# Redesigning a Three-Helix Minibinder, One Mutant at a Time

The target is a single-stranded DNA-binding protein from Actinomycetota.

Target sequence: MAATKNAVKKSEQLEEEVDYSLNDLLLRGRVSAPATTKELPSGDKVVEFRLIVTRAEREGVDTLDIAAWSAKIRKVALTLEGDEWIEVSGSIHRRFWQSPTGVASRWQIEAAEIVRL

Starting binder sequence, the first parent sequence: QLSIEELEELIQRYDELIAYYEEQGDHKNSKRTEAMSEEVSAELFRLQYSPEELQALVAAYNSGLAAAQNQ

Backbone model:
């Protein structure tokens, strides 16, 4: 077994490890400002924008960073306007990058679908 | 000088301030606050990770996303 796997002792397949990970989320909110395009050193393009979502159980809002990597979703993201209401489905990932002061980190949501409301 | 816990608390405070500015439509101050938060984040990670670990995380981000663009 690889070091990262836990044996499932009740399983009849002792050579396999079941990965129960799930990373899937659904958001509705308003776009903060028009999206921007960035090109990574790899040549990959990403379109980024921020979504504002009201909190269900307390006052204030959450500001959530959204990234669109596929060409399909990038095209939609580039048409979004500030204060527009959308639904985003996707996954959340921790992103690390080199900044002038050192390596920084941010949680960023990768959009799989964007739907205007 | 700040402990890991103090740096984490400061980042949380910056996140709330960013949310406040975004709710008001104040993107200038939101961006300025985000830059300050990035500085704190860099210090936090320098205390928690080796230089090699940090470079691997950055490299993974920079190199691993080409597949997502074609899906």
């Amino acid at each position: 077994m690889a070091a990262t796997k836990n044996a499932v002792k009740k399983s009849e397949q002792l050579e396999e490890e079941v990965d129960y990970s799930l990373n899937d989320l659904l958001l509705r909110g308003r776009v903060s400002a028009p999206a921007t395009t960035k090109e990574l050193p790899s040549g990959d393009k990403v379109v980024e924008f921020r979504l504002i979502v009201t909190r269900a159980e307390r006052e204030g809002v959450d500001t959530l960073d959204i990234a669109a990597w596929s060409a399909k979703i990038r095209k939609v993201a580039l048409t979004l306007e500030g204060d527009e209401w959308i639904e985003v489905s996707g996954s959340i990932h921790r992103r690390f990058w080199q900044s002038p002061t050192g390596v920084a980190s941010r949680w960023q949501i990768e959009a799989a679908e964007i739907v205007r409301l | 000088q700040l402990s890991i816990e103090e740096l984490e608390e400061l980042i949380q405070r910056y996140d709330e301030l960013i949310a406040y500015y975004e709710e008001q439509g104040d993107h200038k101050n939101s961006k300025r606050t985000e830059a300050m938060s990035e500085e704190v984040s860099a210090e936090l990670f320098r205390l928690q990770y080796s230089p090699e670990e940090l470079q691997a995380l950055v490299a993974a981000y920079n190199s691993g996303l080409a597949a997502a663009q074609n899906q």

Every structure and every outcome below is computed by a model; none has been tested in the laboratory.

## Binder helices 1 and 3, near target Val61 and Arg95

Problem: A mutant combines glutamate 23 to serine, in binder helix 1, with leucine 65 to tyrosine, in helix 3. Does either end of the interface notice?

Solution: Predicted binding is unchanged, and the parent sequence stays. Glu23 rests against target Val61; Ser23 instead makes a backbone hydrogen bond to target Arg30. Tyr65 keeps Leu65's contact with target Trp69, while binder His27 loses a hydrogen bond to target Ser32. These small exchanges plausibly cancel out.

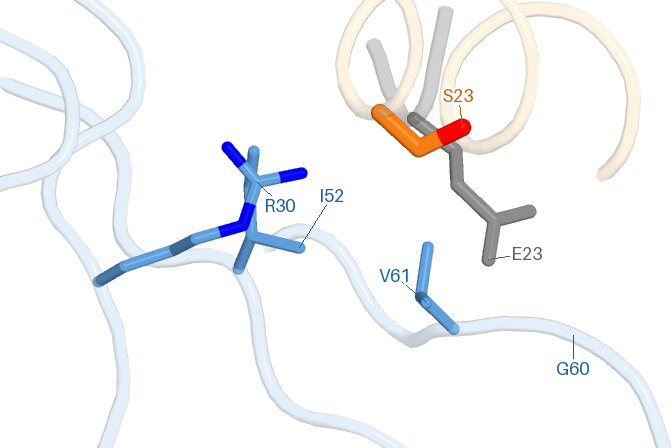
Close-up of glutamate 23 to serine, old side chain gray and new one orange, with target residues Arg30, Ile52, Gly60 and Val61 in blue. Only one of the repeated predictions is pictured each time, with dashes for its possible hydrogen bonds; the discussion ignores those that don't recur across predictions.

Problem: Serine 30 to glycine, in helix 2, is paired with tyrosine 61 to phenylalanine, in helix 3. How much can two such small trims matter?

Solution: The modelled interface deteriorates, so neither substitution is kept. In the parent sequence, Ser30 only grazes target Arg50, but Tyr61 lies against target Leu40, Trp69 and Arg95 and hydrogen-bonds to Arg95. The mutant's placement is too uncertain to read new contacts. Phenylalanine has no hydroxyl, so the lost hydrogen bond may contribute.

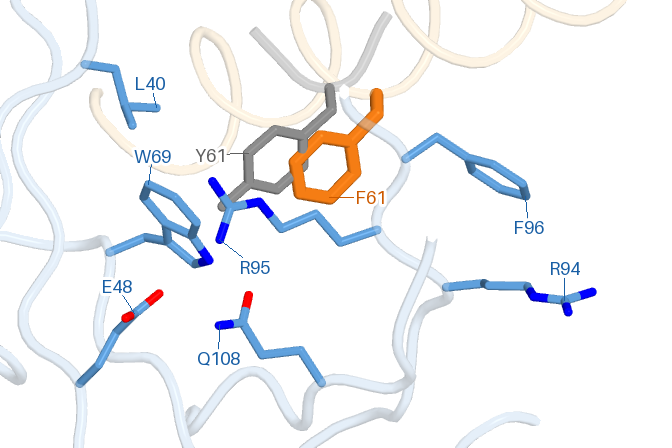
Close-up of tyrosine 61 to phenylalanine, with target residues Leu40, Glu48, Trp69, Arg94, Arg95, Phe96 and Gln108.

Problem: Four substitutions arrive together: alanine 19 to threonine and glutamate 23 to glycine in helix 1, histidine 27 to threonine and glutamate 39 to leucine in helix 2. Can the binder absorb them?

Solution: There is a large predicted loss, and the parent sequence remains. Ala19 and Glu23 both sit against target Val61, His27 holds target Ser32 by hydrogen bonds and also touches Ala33, and Glu39 lies on target Thr101. No reliable contacts can be read for the mutant. Threonine is smaller than histidine and may not reach as far, but the four effects cannot be separated.

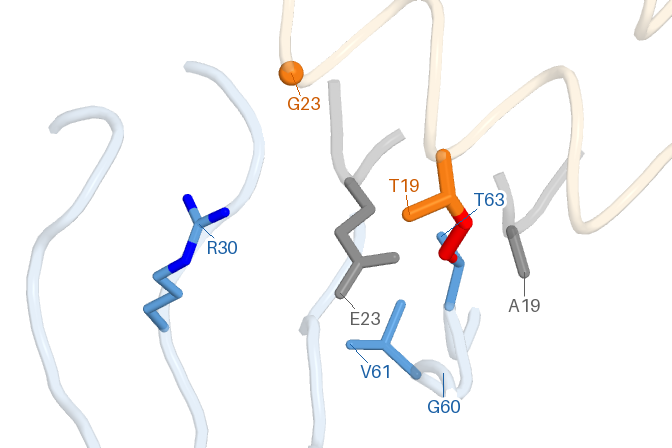
Close-up of alanine 19 to threonine and glutamate 23 to glycine, with target residues Arg30, Gly60, Val61 and Thr63.

## Around target Trp69 and Trp97

Problem: Glutamate 16 to arginine, in helix 1, joins three helix 3 substitutions: tyrosine 61 to phenylalanine, leucine 65 to methionine and glutamine 69 to methionine. Do greasier side chains pay off here?

Solution: The mutant is expected to be a weaker binder and is set aside. Met65 still covers target Trp69, and Met69 still touches target Asp44 and Trp69. Phe61, however, keeps only target Arg95, without the hydrogen bond, and Arg16 loses Glu16's salt bridge with target Arg55. Two positive side chains cannot form that pair, which may explain part of the loss.

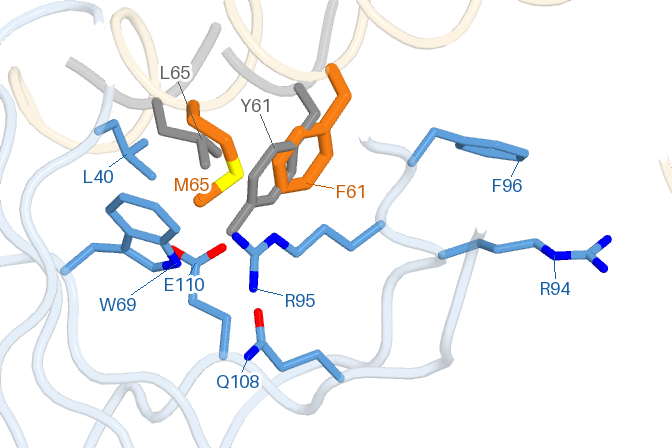
Close-up of tyrosine 61 to phenylalanine and leucine 65 to methionine, with target residues Leu40, Trp69, Arg94, Arg95, Phe96, Gln108 and Glu110.

Problem: Glutamate 23 to glutamine, in helix 1, is combined with glutamate 38 to lysine, in helix 2. What happens when one negative charge disappears and another is reversed?

Solution: Predicted binding is reduced, and the parent sequence holds. Glu23 touches target Val61, and Glu38 lies across target Trp97 and Ala104; the mutant's own contacts cannot be placed dependably. A likely factor is the new positive charge, which faces a target surface already rich in arginine.

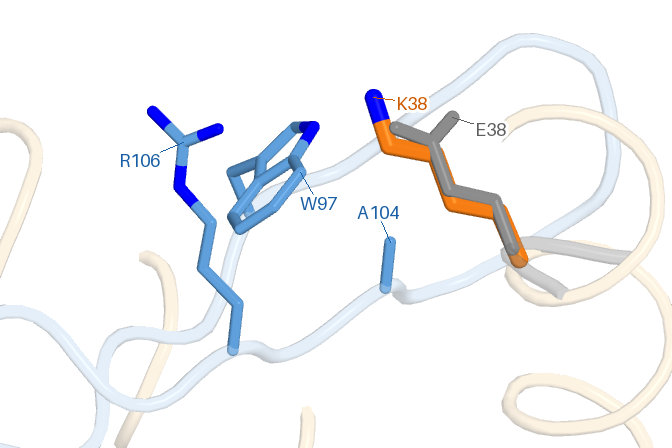
Close-up of glutamate 38 to lysine, with target residues Trp97, Ala104 and Arg106.

Problem: Glutamate 16 to aspartate (helix 1), glutamate 38 to alanine (helix 2), and valine 58 to glycine and glutamine 69 to arginine (both helix 3) are made at once. Which contacts are at stake?

Solution: The set is predicted to destabilize the complex severely, so none is carried forward. The parent sequence has Glu16 paired with target Arg55, Glu38 on Trp97 and Ala104, Val58 among Phe96, Trp97 and Val103, and Gln69 against Asp44 and Trp69. The model gives no trustworthy replacement contacts. Glycine has no side chain to fill Val58's greasy site, a probable but unisolated cause.

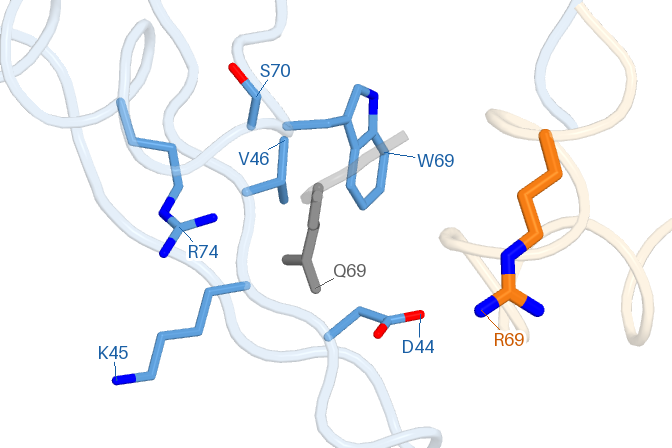
Close-up of glutamine 69 to arginine, the variant laid onto the earlier design's pose, with target residues Asp44, Lys45, Val46, Trp69, Ser70 and Arg74.

## Binder helix 3 over target Phe96 and Val103

Problem: Serine 41 to tyrosine, in helix 2, is joined by valine 58 to histidine, in helix 3. Can this region accept two larger rings?

Solution: The modelled interface deteriorates sharply, and the parent sequence stands. Ser41 has only light contact with target Val103, Ala104 and Ser105, whereas Val58 nestles among target Phe96, Trp97 and Val103. The mutant's contacts are not dependable. Histidine is more polar than valine, which probably suits these greasy neighbors less well.

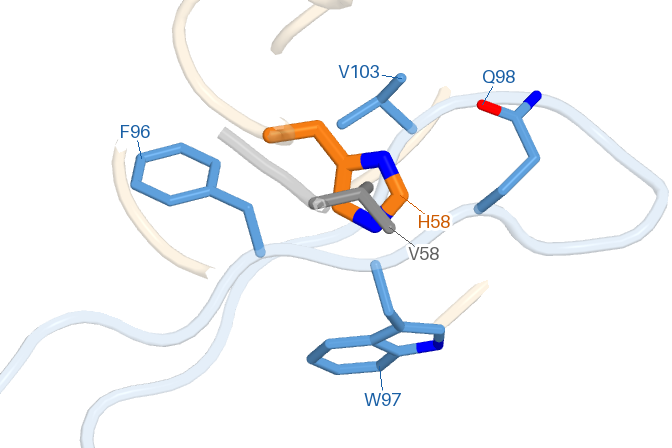
Close-up of valine 58 to histidine, with target residues Phe96, Trp97, Gln98 and Val103.

Problem: Glutamate 38 to proline falls within helix 2, and glutamine 69 to asparagine lies near the end of helix 3. Is either change tolerated?

Solution: The pair brings a predicted loss and is dropped. Glu38 covers target Trp97 and Ala104; Gln69 touches target Asp44 and Trp69. Neither replacement can be located with confidence. Proline commonly disrupts helices, so it may disturb more than its own contacts, although asparagine's share is unknown.

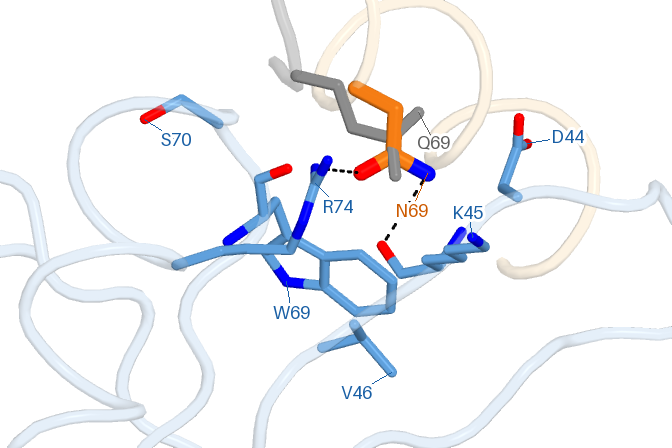
Close-up of glutamine 69 to asparagine, with target residues Asp44, Lys45, Val46, Trp69, Ser70 and Arg74.

Problem: Glutamate 23 to lysine (helix 1) and glutamate 39 to valine (helix 2) accompany leucine 57 to phenylalanine and valine 58 to isoleucine (helix 3). The last two stay hydrophobic; does that preserve the fit?

Solution: The mutant is predicted to bind less well, leaving the parent sequence in place. Leu57 meets target Phe96, Val58 meets Phe96, Trp97 and Val103, Glu23 meets Val61, and Glu39 meets Thr101. No new arrangement is modelled reliably, so the contacts do not show which substitution is responsible.

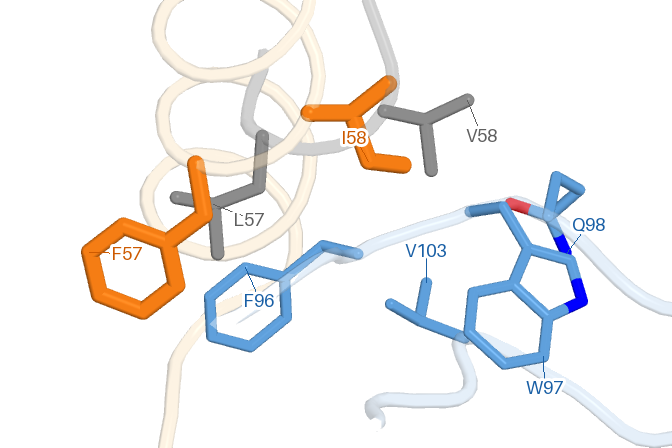
Close-up of valine 58 to isoleucine and leucine 57 to phenylalanine, with target residues Phe96, Trp97, Gln98 and Val103.

Problem: Alanine 67 to proline is made alone, close to the end of helix 3. Does a residue so near the chain's end matter?

Solution: Predicted binding barely moves, and the parent sequence is retained. Neither Ala67 nor Pro67 has a lasting contact with the target. That absence probably explains the neutral result.

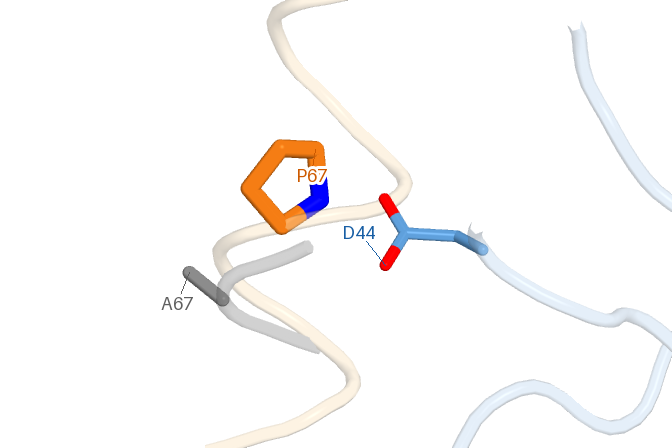
Close-up of alanine 67 to proline, with target residue Asp44.

## Around target Ser32, Arg50 and Arg106

Problem: Glutamate 22 to aspartate, in helix 1, comes with three helix 2 substitutions: lysine 31 to glutamate, glutamate 38 to valine and glutamate 39 to alanine. What does this reshuffling of charge do?

Solution: The modelled interface improves, and all four substitutions enter the new parent sequence. Asp22 keeps Glu22's salt bridge with target Arg50 and hydrogen bond to Ser32. Val38 stays on target Trp97 but leaves Ala104, Ala39 remains on Thr101, and residue 31 touches nothing steadily before or after. Elsewhere, binder Asp15 gains a salt bridge with target Arg106. Hydrophobic valine may suit Trp97 better than glutamate, but the credit is shared.

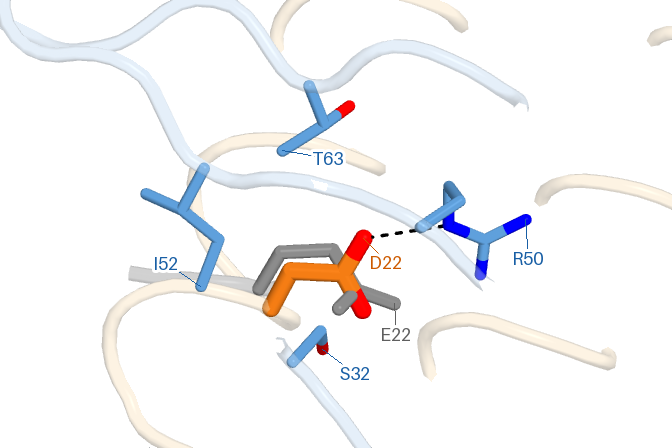
Close-up of glutamate 22 to aspartate, with target residues Ser32, Arg50, Ile52 and Thr63.

Problem: Isoleucine 18 to lysine, in helix 1, is tried with tyrosine 61 to asparagine, in helix 3. Do added polar groups help?

Solution: This mutant is expected to be a weaker binder, so the parent sequence is unchanged. Lys18 gains a hydrogen bond to target Thr63 and a salt bridge with Asp65, yet it still lies against Arg50, whose like charge may offset the gain. Asn61 keeps Arg95 and hydrogen-bonds to the backbone of Phe96. Meanwhile, binder Asp15 and Glu16 lose their salt bridges with target Arg106 and Arg55.

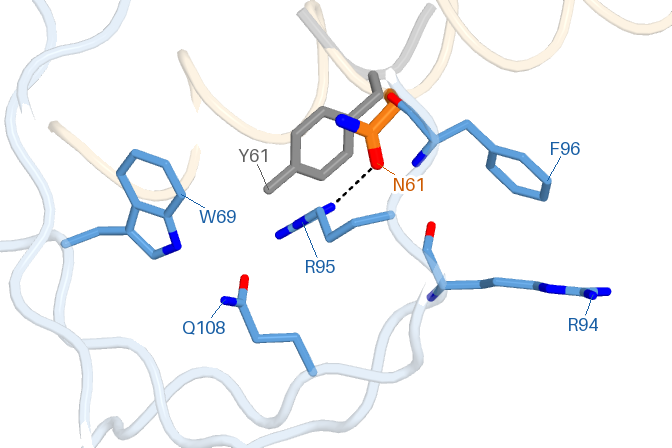
Close-up of tyrosine 61 to asparagine, with target residues Trp69, Arg94, Arg95, Phe96 and Gln108.

Problem: Aspartate 22 to glycine (helix 1) and glutamate 34 to isoleucine (helix 2) remove two acids. Does the interface need them?

Solution: Predicted binding is reduced, and both acids stay. Asp22 had bridged target Arg50 and bonded to Ser32, but Gly22 merely brushes Ser32. Glu34 had paired with target Arg50 and Arg106; Ile34 only rests on Arg50. Binder Glu31 picks up a salt bridge with Arg50, which evidently does not compensate. Lost charge pairing is the likeliest reason.

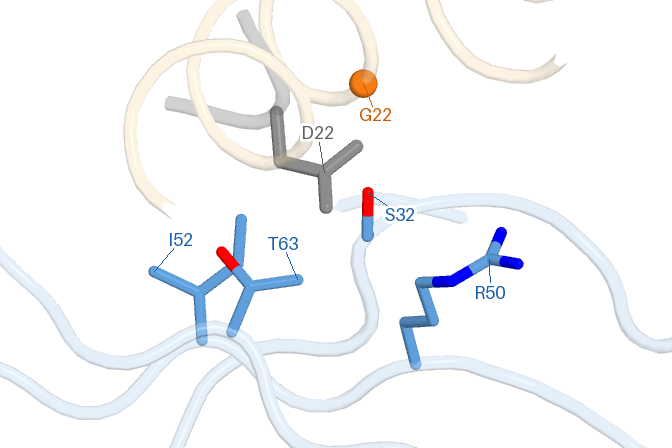
Close-up of aspartate 22 to glycine, with target residues Ser32, Arg50, Ile52 and Thr63.

## Binder helix 2 along target Thr101 to Arg106

Problem: Serine 41 to lysine is a single substitution in helix 2. Is there room for a long, charged side chain?

Solution: It is predicted to destabilize the complex, and serine is kept. Ser41 hydrogen-bonds to the backbone of target Ser105; Lys41 makes only loose contact with Val103 and Ser105. Binder Asp15 also loses its salt bridge with target Arg106. Lysine's greater size is a plausible cause.

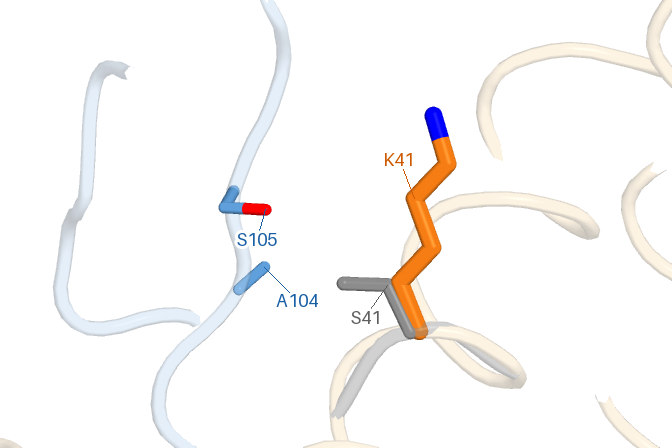
Close-up of serine 41 to lysine, with target residues Ala104 and Ser105.

Problem: Arginine 46 to tyrosine, also alone, sits farther along helix 2. Can this residue influence binding?

Solution: There is a predicted loss, and Arg46 remains. Yet neither Arg46 nor Tyr46 holds a steady contact with the target, and no other contact change is seen. The contacts therefore leave this result unexplained.

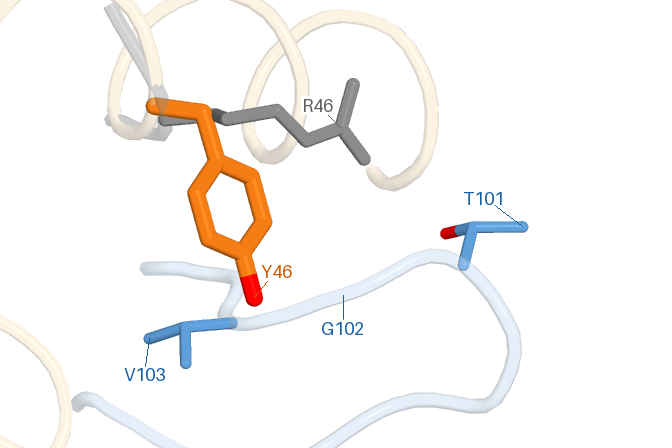
Close-up of arginine 46 to tyrosine, with target residues Thr101, Gly102 and Val103.

Problem: Alanine 19 to leucine adds hydrophobic bulk to helix 1. Does more grease mean more grip?

Solution: No: the single substitution causes a large predicted loss, and alanine stays. Ala19 fits against target Val61 and Thr63, while the leucine mutant cannot be placed reliably. The space here is probably too tight for a larger side chain.

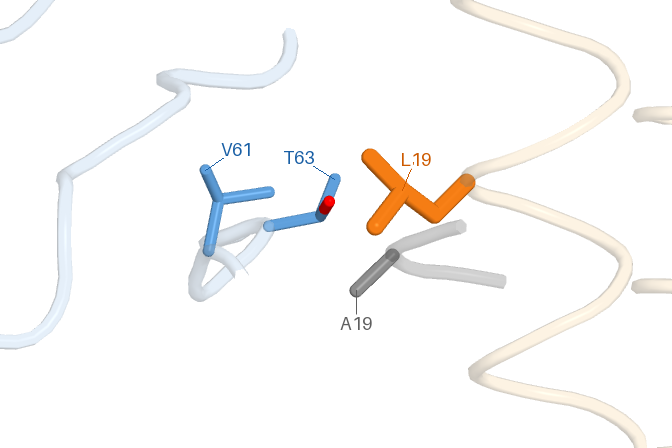
Close-up of alanine 19 to leucine, with target residues Val61 and Thr63.

Problem: Glutamate 34 to aspartate, in helix 2, keeps the charge but shortens the side chain. Does length matter?

Solution: The mutant is expected to be a stronger binder, and Asp34 joins the parent sequence. Glu34 pairs with target Arg50 and Arg106 but also sits near the acidic Asp65. Asp34 keeps the Arg106 salt bridge, adds a backbone hydrogen bond to Arg106, and gives up Arg50. Relief from Asp65's like charge may help, even though binder Asp15 loses its own link to Arg106.

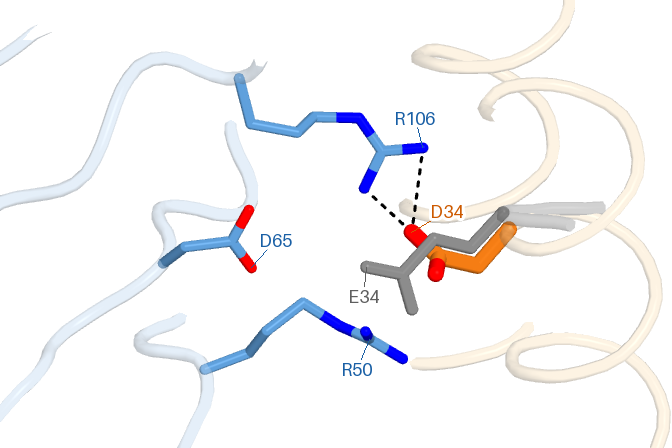
Close-up of glutamate 34 to aspartate, with target residues Arg50, Asp65 and Arg106.

Problem: Histidine 27 to tyrosine, serine 30 to valine and alanine 39 to glutamate, all in helix 2, combine with leucine 65 to aspartate in helix 3. What becomes of the contacts they replace?

Solution: Predicted binding is greatly reduced, and all four are rejected. His27 touches target Ser32 and Ala33, Ser30 hydrogen-bonds to Arg50, Ala39 meets Thr101, and Leu65 covers Trp69. The mutant offers no dependable substitutes. Charged aspartate is probably a poor match for Trp69's aromatic surface, though its effect is not isolated.

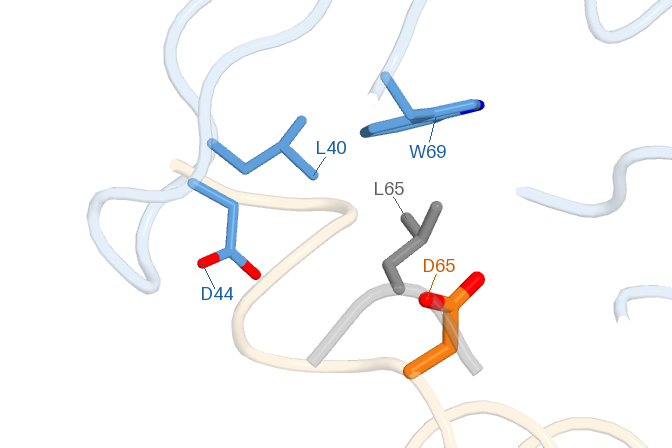
Close-up of leucine 65 to aspartate, the variant laid onto the earlier design's pose, with target residues Leu40, Asp44 and Trp69.

Problem: Leucine 17 to lysine, in helix 1, is paired with phenylalanine 45 to glutamate, in helix 2. Is an acid a fair exchange for an aromatic ring?

Solution: The pair brings a large predicted gain, and both substitutions are carried forward. Phe45 lies against target Arg94, Phe96 and Ser105. Glu45 forms a salt bridge with Arg94, hydrogen-bonds to Ser105 and touches Ala104, while binder Tyr49 moves onto Phe96 and Tyr61 bonds to Gln108. Opposite charges at Arg94 offer a likely reason. Residue 17 has no steady target contact either way, so its share is unclear.

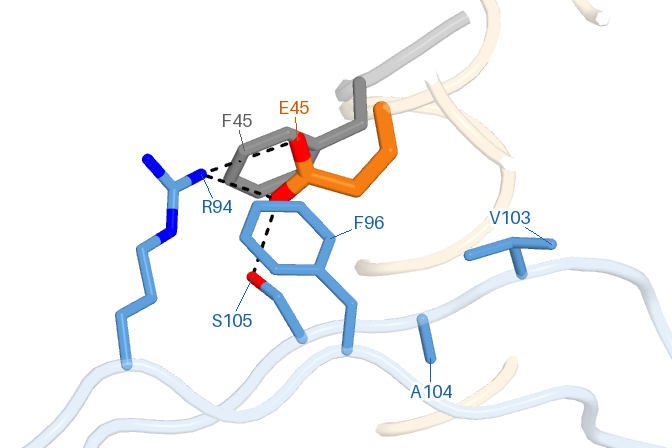
Close-up of phenylalanine 45 to glutamate, with target residues Arg94, Phe96, Val103, Ala104 and Ser105.

This last parent sequence is the best overall, and is predicted to bind far more strongly than the starting binder: QLSIEELEELIQRYDEKIAYYDEQGDHKNSERTDAMSVAVSAELERLQYSPEELQALVAAYNSGLAAAQNQ

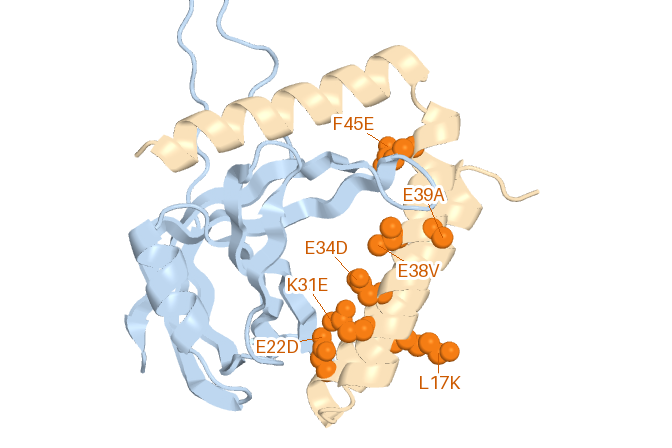
The whole final complex, target pale blue and binder pale orange, with the side chains that differ from the start shown as orange spheres.

## What this target wants from a binder

The predictions favor acids facing the target's arginines. In the final model, binder Asp22 and Glu31 pair with target Arg50, Asp34 with Arg106, Glu45 with Arg94 and Glu16 with Arg55. Length matters at position 34, where aspartate alone outperforms glutamate. The support for Asp22 and Glu45 comes from combined substitutions, so it is less certain.

Helix 3 supplies the hydrophobic side. Leu57 and Val58 cover target Phe96, with Val58 also reaching Trp97 and Val103; every mutant altering Val58 is predicted to be worse, always alongside other changes. Position 65 favors an uncharged side chain against Trp69, with leucine and tyrosine faring alike in the one comparison. Tyr61 and Gln69 also look worth keeping, though their replacements were never tested alone.

Small residues suit the close contacts in helices 1 and 2: Ala19 beside Val61, and Ser41 beside Ser105. Enlarging either one alone is predicted to weaken binding. Also best avoided, more tentatively, are lysine or proline at position 38, where valine belongs to an improved set, and the loss of His27 near Ser32. Arg46 is best left alone too, for reasons the contacts do not reveal.